# Side-chain requirements of a minibinder against a RimI-like acetylase

The site considered here mixes charged side chains with aromatic and aliphatic ones, spread over strands, helices and loops. Covering such a surface releases water from nonpolar groups, which is favorable, but also strips it from polar groups, which then need new partners. The target is a ribosomal protein S18 acetylase RimI-like enzyme from Mesorhizobium, and the binder is a 64-residue minibinder. All structures and binding effects are computed predictions, with none measured by experiment.

Target sequence: MAEDRIIVRRAQATDIPALKQVLQETFQGTWLPNITEGAAQRYVESDTGGRYVDQSWPEFAVAEIDGGVAGLIHWRADFIEALHVMASRQGQGVGRKLLSHAERAIAAAGFVQARLETDTFNLRSQTLYKAVGYVEKDRYPDDEWDSGFTTVLFEKRL

Starting binder sequence: MSAVERLMELMAEFGLLEGHRARIRKLKKAAKEGDYSGISPEEREVLAFILEHEDEEDFLPFSA

Backbone model:
């Protein structure tokens, strides 16, 4: 099975360039076509993705295929903060395997639910989350991106 | 230690980690609207920390 070749592990400092590349690709492929010009400009000018990796990479898990980073997941407490898979690796079960890993860690930490936020324009992610048991609980304006779109809160009992 | 890490530690001390992003959103809304009627004393301390560190801005730019 393709999912059997996917290795999930903690991020290491040597992963930092690959992690930045994953975020750059998903920003360009998913967010950039769908957010306001102002939000895109702020993201690029502040190096938001690069700074996020620099500050948070010790909290990431990565998925590897054949020794190359295919995706990342980041969670704090009961919230999945980020889940990103390289475009060339999408559709191979990477996202599902990263989610399962984080959910086990969240449950092991004593939380009874996993929570996440995604945007209404991100149909790929919403399809994945619904398929693995997440349920929409709320919607609100996108405060963090000022994207012109709505944020959707999903929750899954663990 | 980053501002986000310090915030998470503070919320942990108060037992506020469950649903932390939704709680932060609730607190910021309360401050914007000036309506603190549903905000506990512990949550007011969390909000004070958030407002004090706004210029360091939490970076949670990506949806999951």
């Amino acid at each position: 099975m393709a999912e059997d070749r996917i290795i999930v592990r903690r991020a290491q400092a040597t992963d930092i360039p690959a992690l930045k590349q994953v975020l750059q690709e998903t920003f360009q492929g998913t967010w950039l076509p769908n957010i306001t010009e102002g939000a895109a400009q702020r993201y690029v000018e502040s190096d938001t993705g690069g700074r996020y990796v620099d500050q948070s990479w010790p909290e990431f898990a990565v998925a590897e295929i054949d020794g190359g980073v295919a995706g990342l997941i980041h969670w704090r407490a009961d919230f999945i903060e980020a889940l990103h898979v390289m475009a060339s690796r999408q559709g191979q079960g990477v996202g599902r395997k990263l989610l399962s890993h984080a959910e086990r860690a969240i449950a092991a930490a004593g939380f009874v639910q996993a929570r996440l936020e995604t945007d209404t324009f991100n149909l790929r992610s919403q399809t994945l989350y619904k398929a693995v048991g997440y349920v929409e609980k709320d919607r609100y304006p996108d405060d963090e991106w000022d994207s012109g779109f709505t944020t959707v809160l999903f929750e899954k009992r663990l | 230690m980053s501002a986000v890490e310090r915030l998470m530690e503070l919320m942990a001390e108060f037992g506020l980690l469950e649903g932390h992003r939704a709680r932060i959103r609730k607190l910021k809304k309360a401050a914007k609207e000036g309506d603190y009627s549903g905000i506990s004393p512990e949550e007011r301390e969390v909000l004070a920390f958030i407002l004090e560190h706004e210029d360091e801005e939490d970076f949670l730019p990506f949806s999951a």

In the starting model, helix 1 of the binder lies against target Arg76, and the following loop meets target Ala77, Asp78 and Phe111. Helix 2 crosses the target strands bearing Phe79, Glu81 and Glu117. The binder's C-terminal tail runs past target Tyr52 and Trp145 toward Tyr129. Each mutant is made from and compared with the incumbent, the best design up to that point. All substitutions are in the binder.

## The two ends of the chain

Glu5 to Ser together with Ser63 to Arg ranks better than the starting design. Glu5 places a negative charge near target Glu59, whereas the neutral serine only grazes that residue. In the tail, Ser63 rests on target Thr118 and hydrogen-bonds to Asp119. Arg63 instead forms salt bridges with target Asp119 and Asp142 and lies against Trp31 and Trp145, while its backbone hydrogen-bonds to target Glu81 and His84. Binder Arg25 also gains a salt bridge to target Glu144. Relief of repulsion and new charge pairing may both help, but their shares cannot be separated. Both substitutions are carried forward.

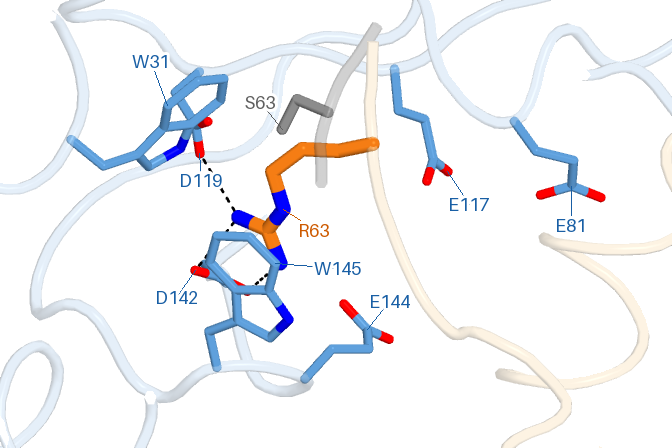
Ser63 to Arg near target Trp31, Asp119, Asp142 and Trp145, with the old side chain in gray, the new one in orange and target residues in blue. Throughout, dashed lines are the polar contacts of just the one model drawn; some don't hold up in repeat predictions, and the text doesn't count them.

## The connecting loop and helix 2

Leu17 to His gives a far poorer predicted binder. Leu17 nestles against target Ala77 and Phe111, both nonpolar, and a polar imidazole probably suits this patch badly. The mutant cannot be placed reliably on the target, so this reading rests on the leucine's contacts alone. Leu17 stays.

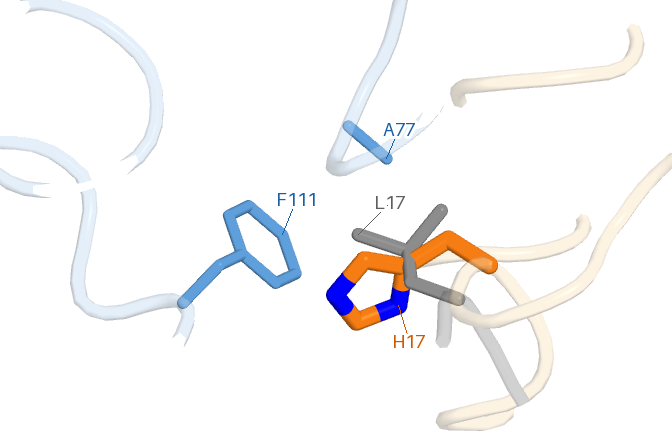
Leu17 to His, with target Ala77 and Phe111.

With Arg21 to Leu, computed binding goes down sharply. Arg21 lies over target Phe79 and forms salt bridges with Glu81 and Glu117, serving an aromatic surface and its acidic neighbors at once. Leucine could supply only the nonpolar part, which may be why no dependable bound arrangement emerges. The incumbent is unchanged.

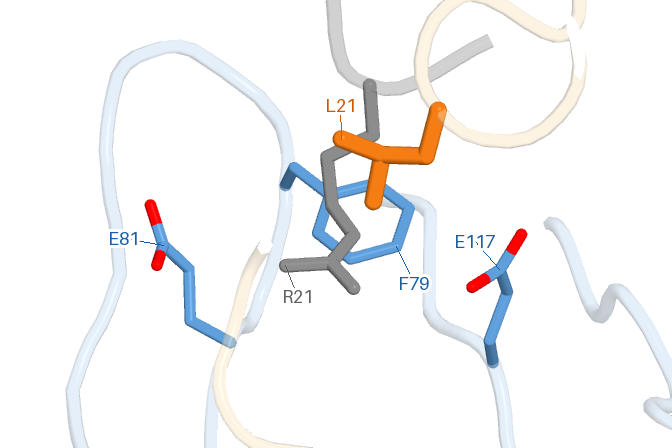
Arg21 to Leu, with target Phe79, Glu81 and Glu117.

## The tail beside the target's aspartates

Arg63 to Asp ranks far worse and is not kept. The arginine pairs with target Asp119 and Asp142 and covers part of Trp31 and Trp145. Aspartate is much shorter and would bring a negative charge toward those acids. Repulsion is a likely cause, although the mutant's position is too uncertain for new contacts to be assigned.

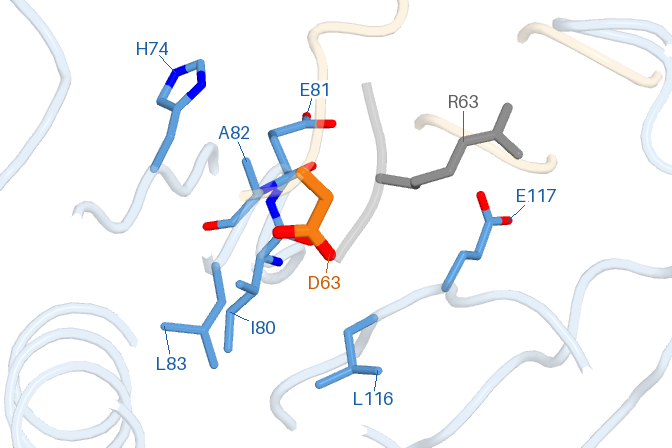
Arg63 to Asp, with the mutant laid onto the earlier design's pose near target Ile80, Glu81, Ala82 and Glu117.

## Helix 2 across the target strands

Ala22 to Leu gives a far better predicted binder. Alanine makes no lasting contact with the target, while leucine reaches target Phe79 and Leu153. The larger aliphatic group probably covers nonpolar surface that a methyl group leaves exposed. In the tail, binder Phe62 also gains contact with target Trp31, and binder Arg63 gains a hydrogen bond to target Thr151. This mutant becomes the incumbent.

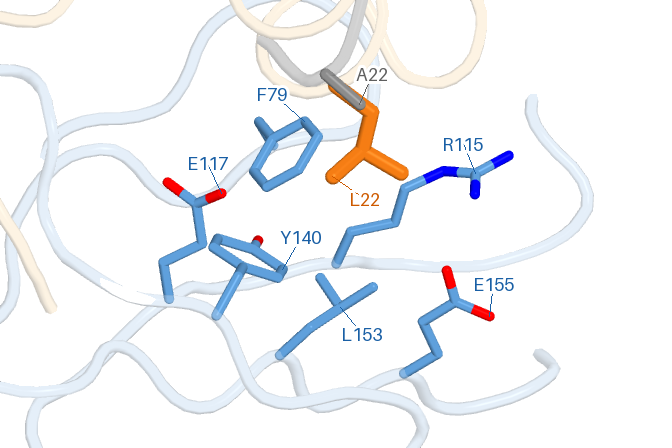
Ala22 to Leu among target Phe79, Arg115, Tyr140 and Leu153.

Computed binding goes down steeply for Arg25 to Val. Arg25 forms salt bridges with target Glu117 and Glu144 and leans on Tyr140, whereas valine holds no persistent contact. The short, neutral side chain appears to lack both the reach and the charge for this acidic surface, and Arg25 is retained.

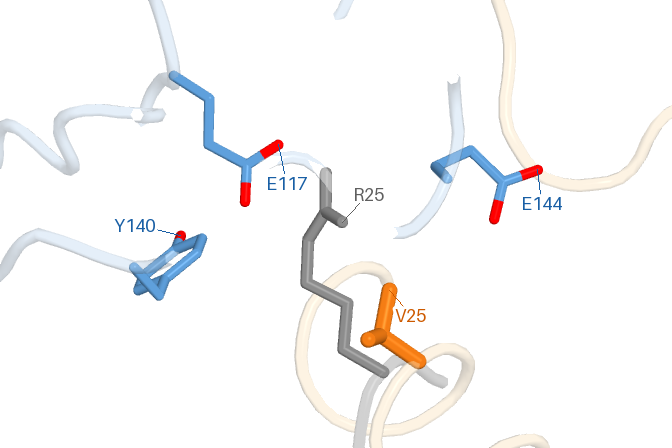
Arg25 to Val, with target Glu117, Tyr140 and Glu144.

The mutant carrying His20 to Glu ranks far worse. His20 fits against target Arg76 and Phe79 and hydrogen-bonds to Glu81. Glutamate replaces these interactions with a negative charge close to target Glu81, probably turning a partner into a source of repulsion. Contacts shift elsewhere too: the tail picks up backbone hydrogen bonds, but binder Met8, Arg25 and Leu60 lose their packing against target Arg76, Tyr140 and Glu144, respectively. His20 stays.

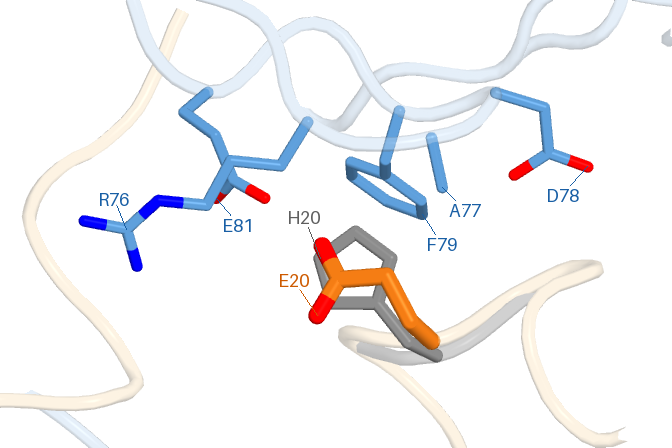
His20 to Glu beside target Arg76, Asp78, Phe79 and Glu81.

## The connecting loop and the tail

Combining Leu17 to Phe with Pro61 to Val yields a poorer predicted binder. Phe17 meets the same target residues as leucine, Ala77 and Phe111. Val61 gives up the proline's contact with target Tyr52 and only brushes Glu144, from which binder Leu60 also withdraws. New hydrogen bonds from binder Ser5 and the backbone of binder Glu57 evidently do not compensate. Looser tail packing is a plausible cause, but a cost from the bulkier Phe17 cannot be excluded. Neither substitution is kept.

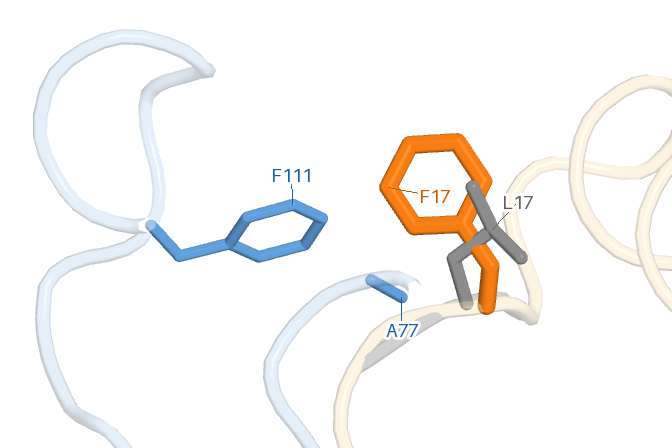
Leu17 to Phe, with target Ala77 and Phe111.

When Pro61 to Phe is combined with Arg63 to Lys, computed binding goes up. Lys63 preserves the arginine's salt bridges and hydrogen bonds and adds contact with target Trp145 relative to the incumbent. Phe61 leaves target Tyr52 and makes only glancing contacts with Arg76, Glu81, Glu144 and Trp145. Meanwhile binder Leu60 moves from target Glu144 to Arg51 and Tyr52, and the backbone of binder Glu57 bonds to target Arg51, although binder Arg25 loses its bridge to target Glu144. The gain may reflect a resettling of the whole tail and cannot be assigned to either substitution alone. Both enter the incumbent.

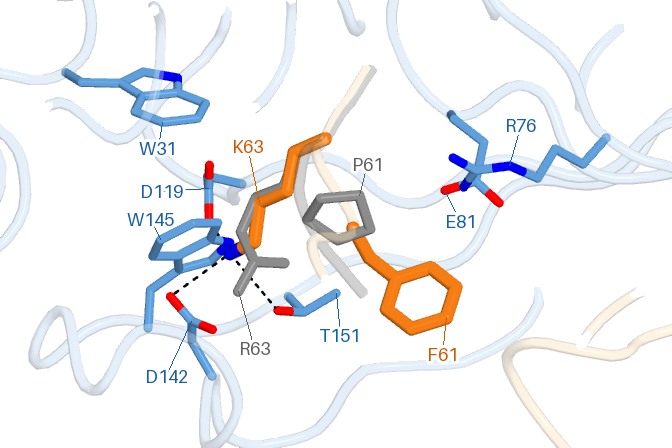
Arg63 to Lys and Pro61 to Phe among target Trp31, Arg76, Asp119, Asp142 and Trp145.

Asp58 to Ala with Leu60 to Glu ranks far worse. Asp58 has only a marginal contact with target Gln55, and alanine has no stable one. Leu60 lies against target Arg51 and Tyr52, with a backbone hydrogen bond to Gln55, and glutamate trades these for a salt bridge with Arg51. Binder Glu57 loses its bond to target Arg51, and binder Phe62 loses contact with target Gly49 and His84. The new ion pair seems a poor exchange for this packing, though position 58 may contribute as well. The incumbent stands.

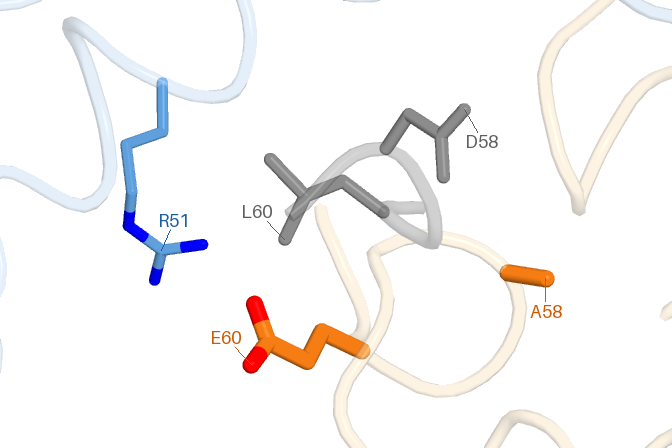
Leu60 to Glu and Asp58 to Ala near target Arg51, with the old binder laid onto the new pose.

## Helix 1

Met8 to Phe leaves computed binding essentially unchanged. Either side chain rests on target Arg76. Binder His20 exchanges its packing on that arginine for a hydrogen bond to its backbone, and binder Leu17 loses contact with target Phe111. Position 8 appears to tolerate both nonpolar shapes, and the incumbent keeps methionine.

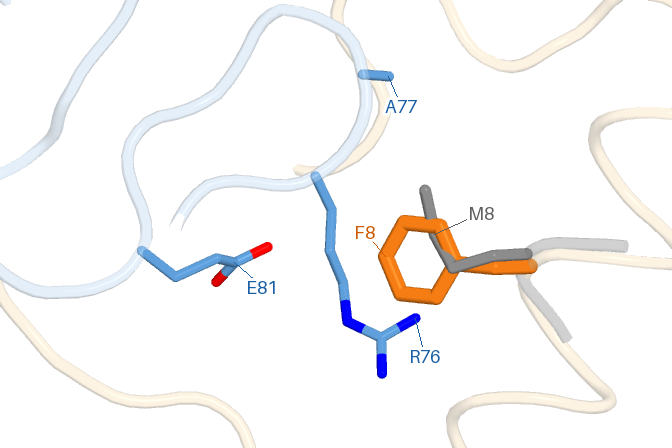
Met8 to Phe, with target Arg76, Ala77 and Glu81.

## Helix 2 and the tail together

His20 to Phe paired with Lys63 to Ser makes a far poorer predicted binder, with no well-defined placement on the target. Phenylalanine cannot reproduce the histidine's hydrogen bond to target Glu81, and serine cannot form the lysine's salt bridges to target Asp119 and Asp142. Because the starting design does form a modelled interface with Ser63, serine alone may not explain the result. Both substitutions are discarded.

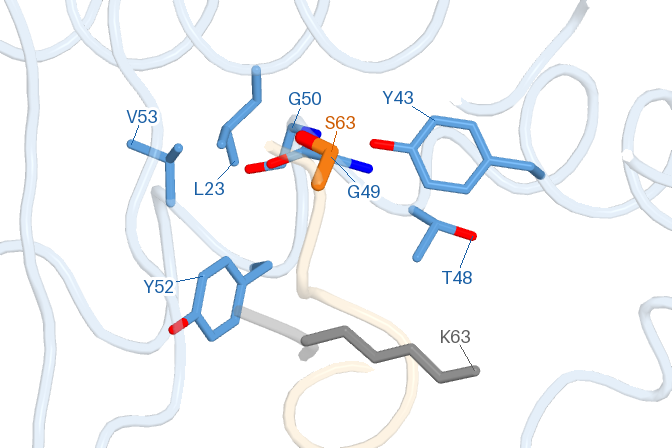
Lys63 to Ser, with the mutant laid onto the earlier design's pose near target Leu23, Tyr43, Gly49 and Tyr52.

For Arg25 to Met with Lys63 to Met, computed binding goes down by a large margin. Methionine is long and flexible but uncharged, so it cannot replace the salt bridges from Arg25 to target Glu117 or from Lys63 to the target aspartates. The mutant has no reliable bound model. Length without charge seems insufficient at one or both positions, and the incumbent retains its basic residues.

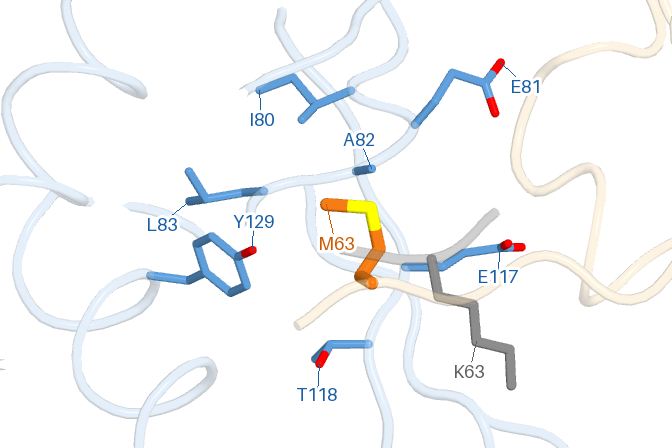
Lys63 to Met, with target Glu81, Ala82, Glu117, Thr118 and Tyr129.

## Aromatic surfaces of the target

Phe62 to Tyr ranks better and is carried forward. The ring keeps its contacts in a pocket formed by target Leu23, Tyr43, Gly49, Tyr52, Ala82, His84 and Trp145, and the tyrosine adds a hydrogen bond to target Tyr43. The likely benefit is that the hydroxyl finds a partner without disturbing the existing fit. Binder Arg25 also gains a salt bridge to target Asp143.

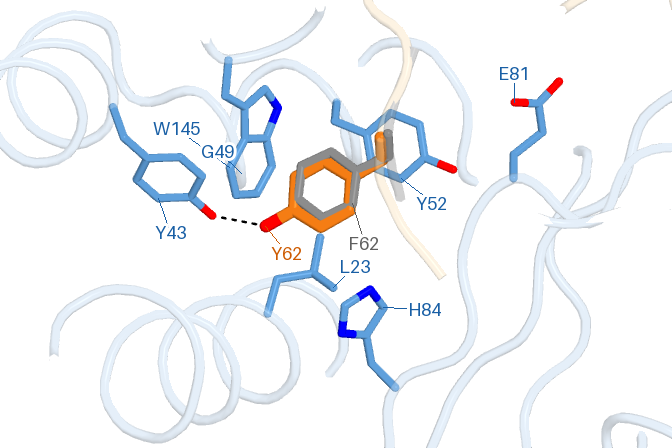
Phe62 to Tyr among target Leu23, Tyr43, Tyr52, His84 and Trp145.

Leu22 to Trp produces a poorer predicted binder. Leucine contacts target Phe79 and Leu153, but tryptophan settles against no target residue, and added contacts from binder Arg21 to target Glu81 and binder Arg25 to target Glu144 do not offset the loss. Taken with the alanine result, this suggests a limited space that alanine underfills and an indole cannot fit. Leu22 stays.

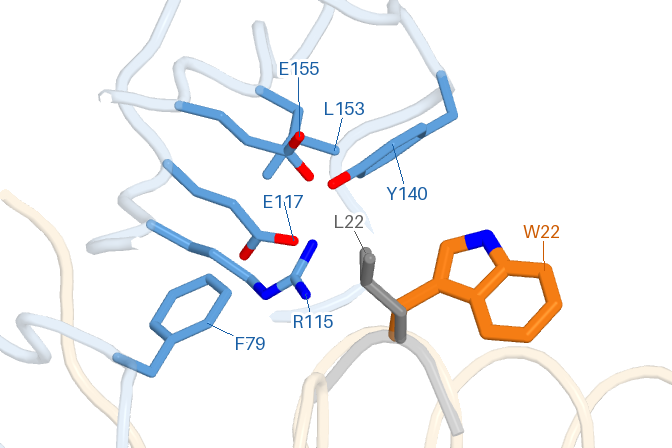
Leu22 to Trp among target Phe79, Arg115, Tyr140 and Leu153.

## The base of the tail

With Asp58 to Thr, computed binding goes down, so aspartate is kept. Asp58 only skims target Gln55, and Thr58 is similarly peripheral beside target Arg51. These local contacts do not explain the result. Binder Arg25 loses its salt bridge to target Asp143, which may indicate an indirect effect.

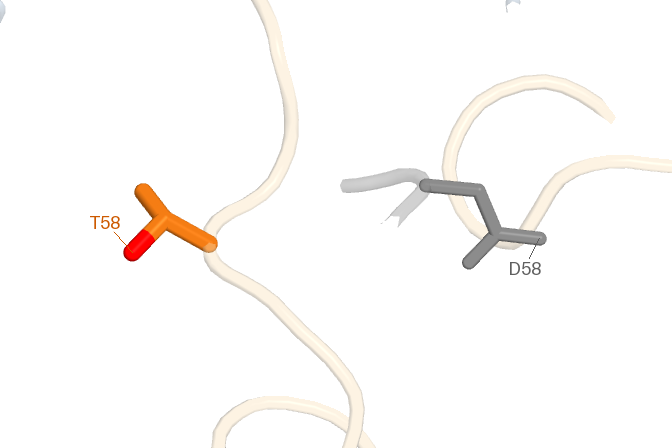
Asp58 to Thr, with the old binder laid onto the new pose and no target residue near enough to be drawn.

## The whole interface

The best design of the series differs from the start by Glu5 to Ser, Ala22 to Leu, Pro61 to Phe, Phe62 to Tyr and Ser63 to Lys. It ranks far better than the starting design, and its interface is predicted with confidence.

Final binder sequence: MSAVSRLMELMAEFGLLEGHRLRIRKLKKAAKEGDYSGISPEEREVLAFILEHEDEEDFLFYKA

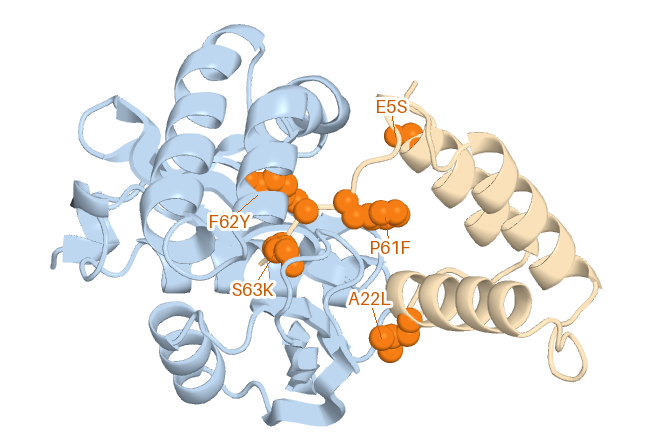
The final complex, with the target in pale blue, the binder in pale orange and side chains that differ from the start as orange spheres.

The predictions favor a binder anchored by helix 2 and the tail. On helix 2, Arg21 and Arg25 provide long, positive side chains for the acidic surface around target Glu117, His20 combines ring packing with a hydrogen bond to target Glu81, and Leu22 supplies a medium-sized nonpolar group for target Phe79 and Leu153. In the preceding loop, nonpolar Leu17 suits target Ala77 and Phe111.

In the tail, the models favor Leu60 against target Arg51 and Tyr52, an aromatic ring at position 62, preferably tyrosine to bond with target Tyr43, and lysine or arginine at position 63 for target Asp119 and Asp142. Backbone hydrogen bonds from binder residues 63 and 64 to target Glu81 and Glu117 complete this anchor. Binder Ser5 and Phe61 are supported only as members of paired substitutions, and position 8 accepts methionine or phenylalanine.

The predictions disfavor acidic side chains at binder positions 20 and 63, and probably at 60, as well as removal of the helix 2 arginines at 21 and 25. They also weigh against histidine at 17, a very small or very bulky residue at 22, and threonine in place of Asp58.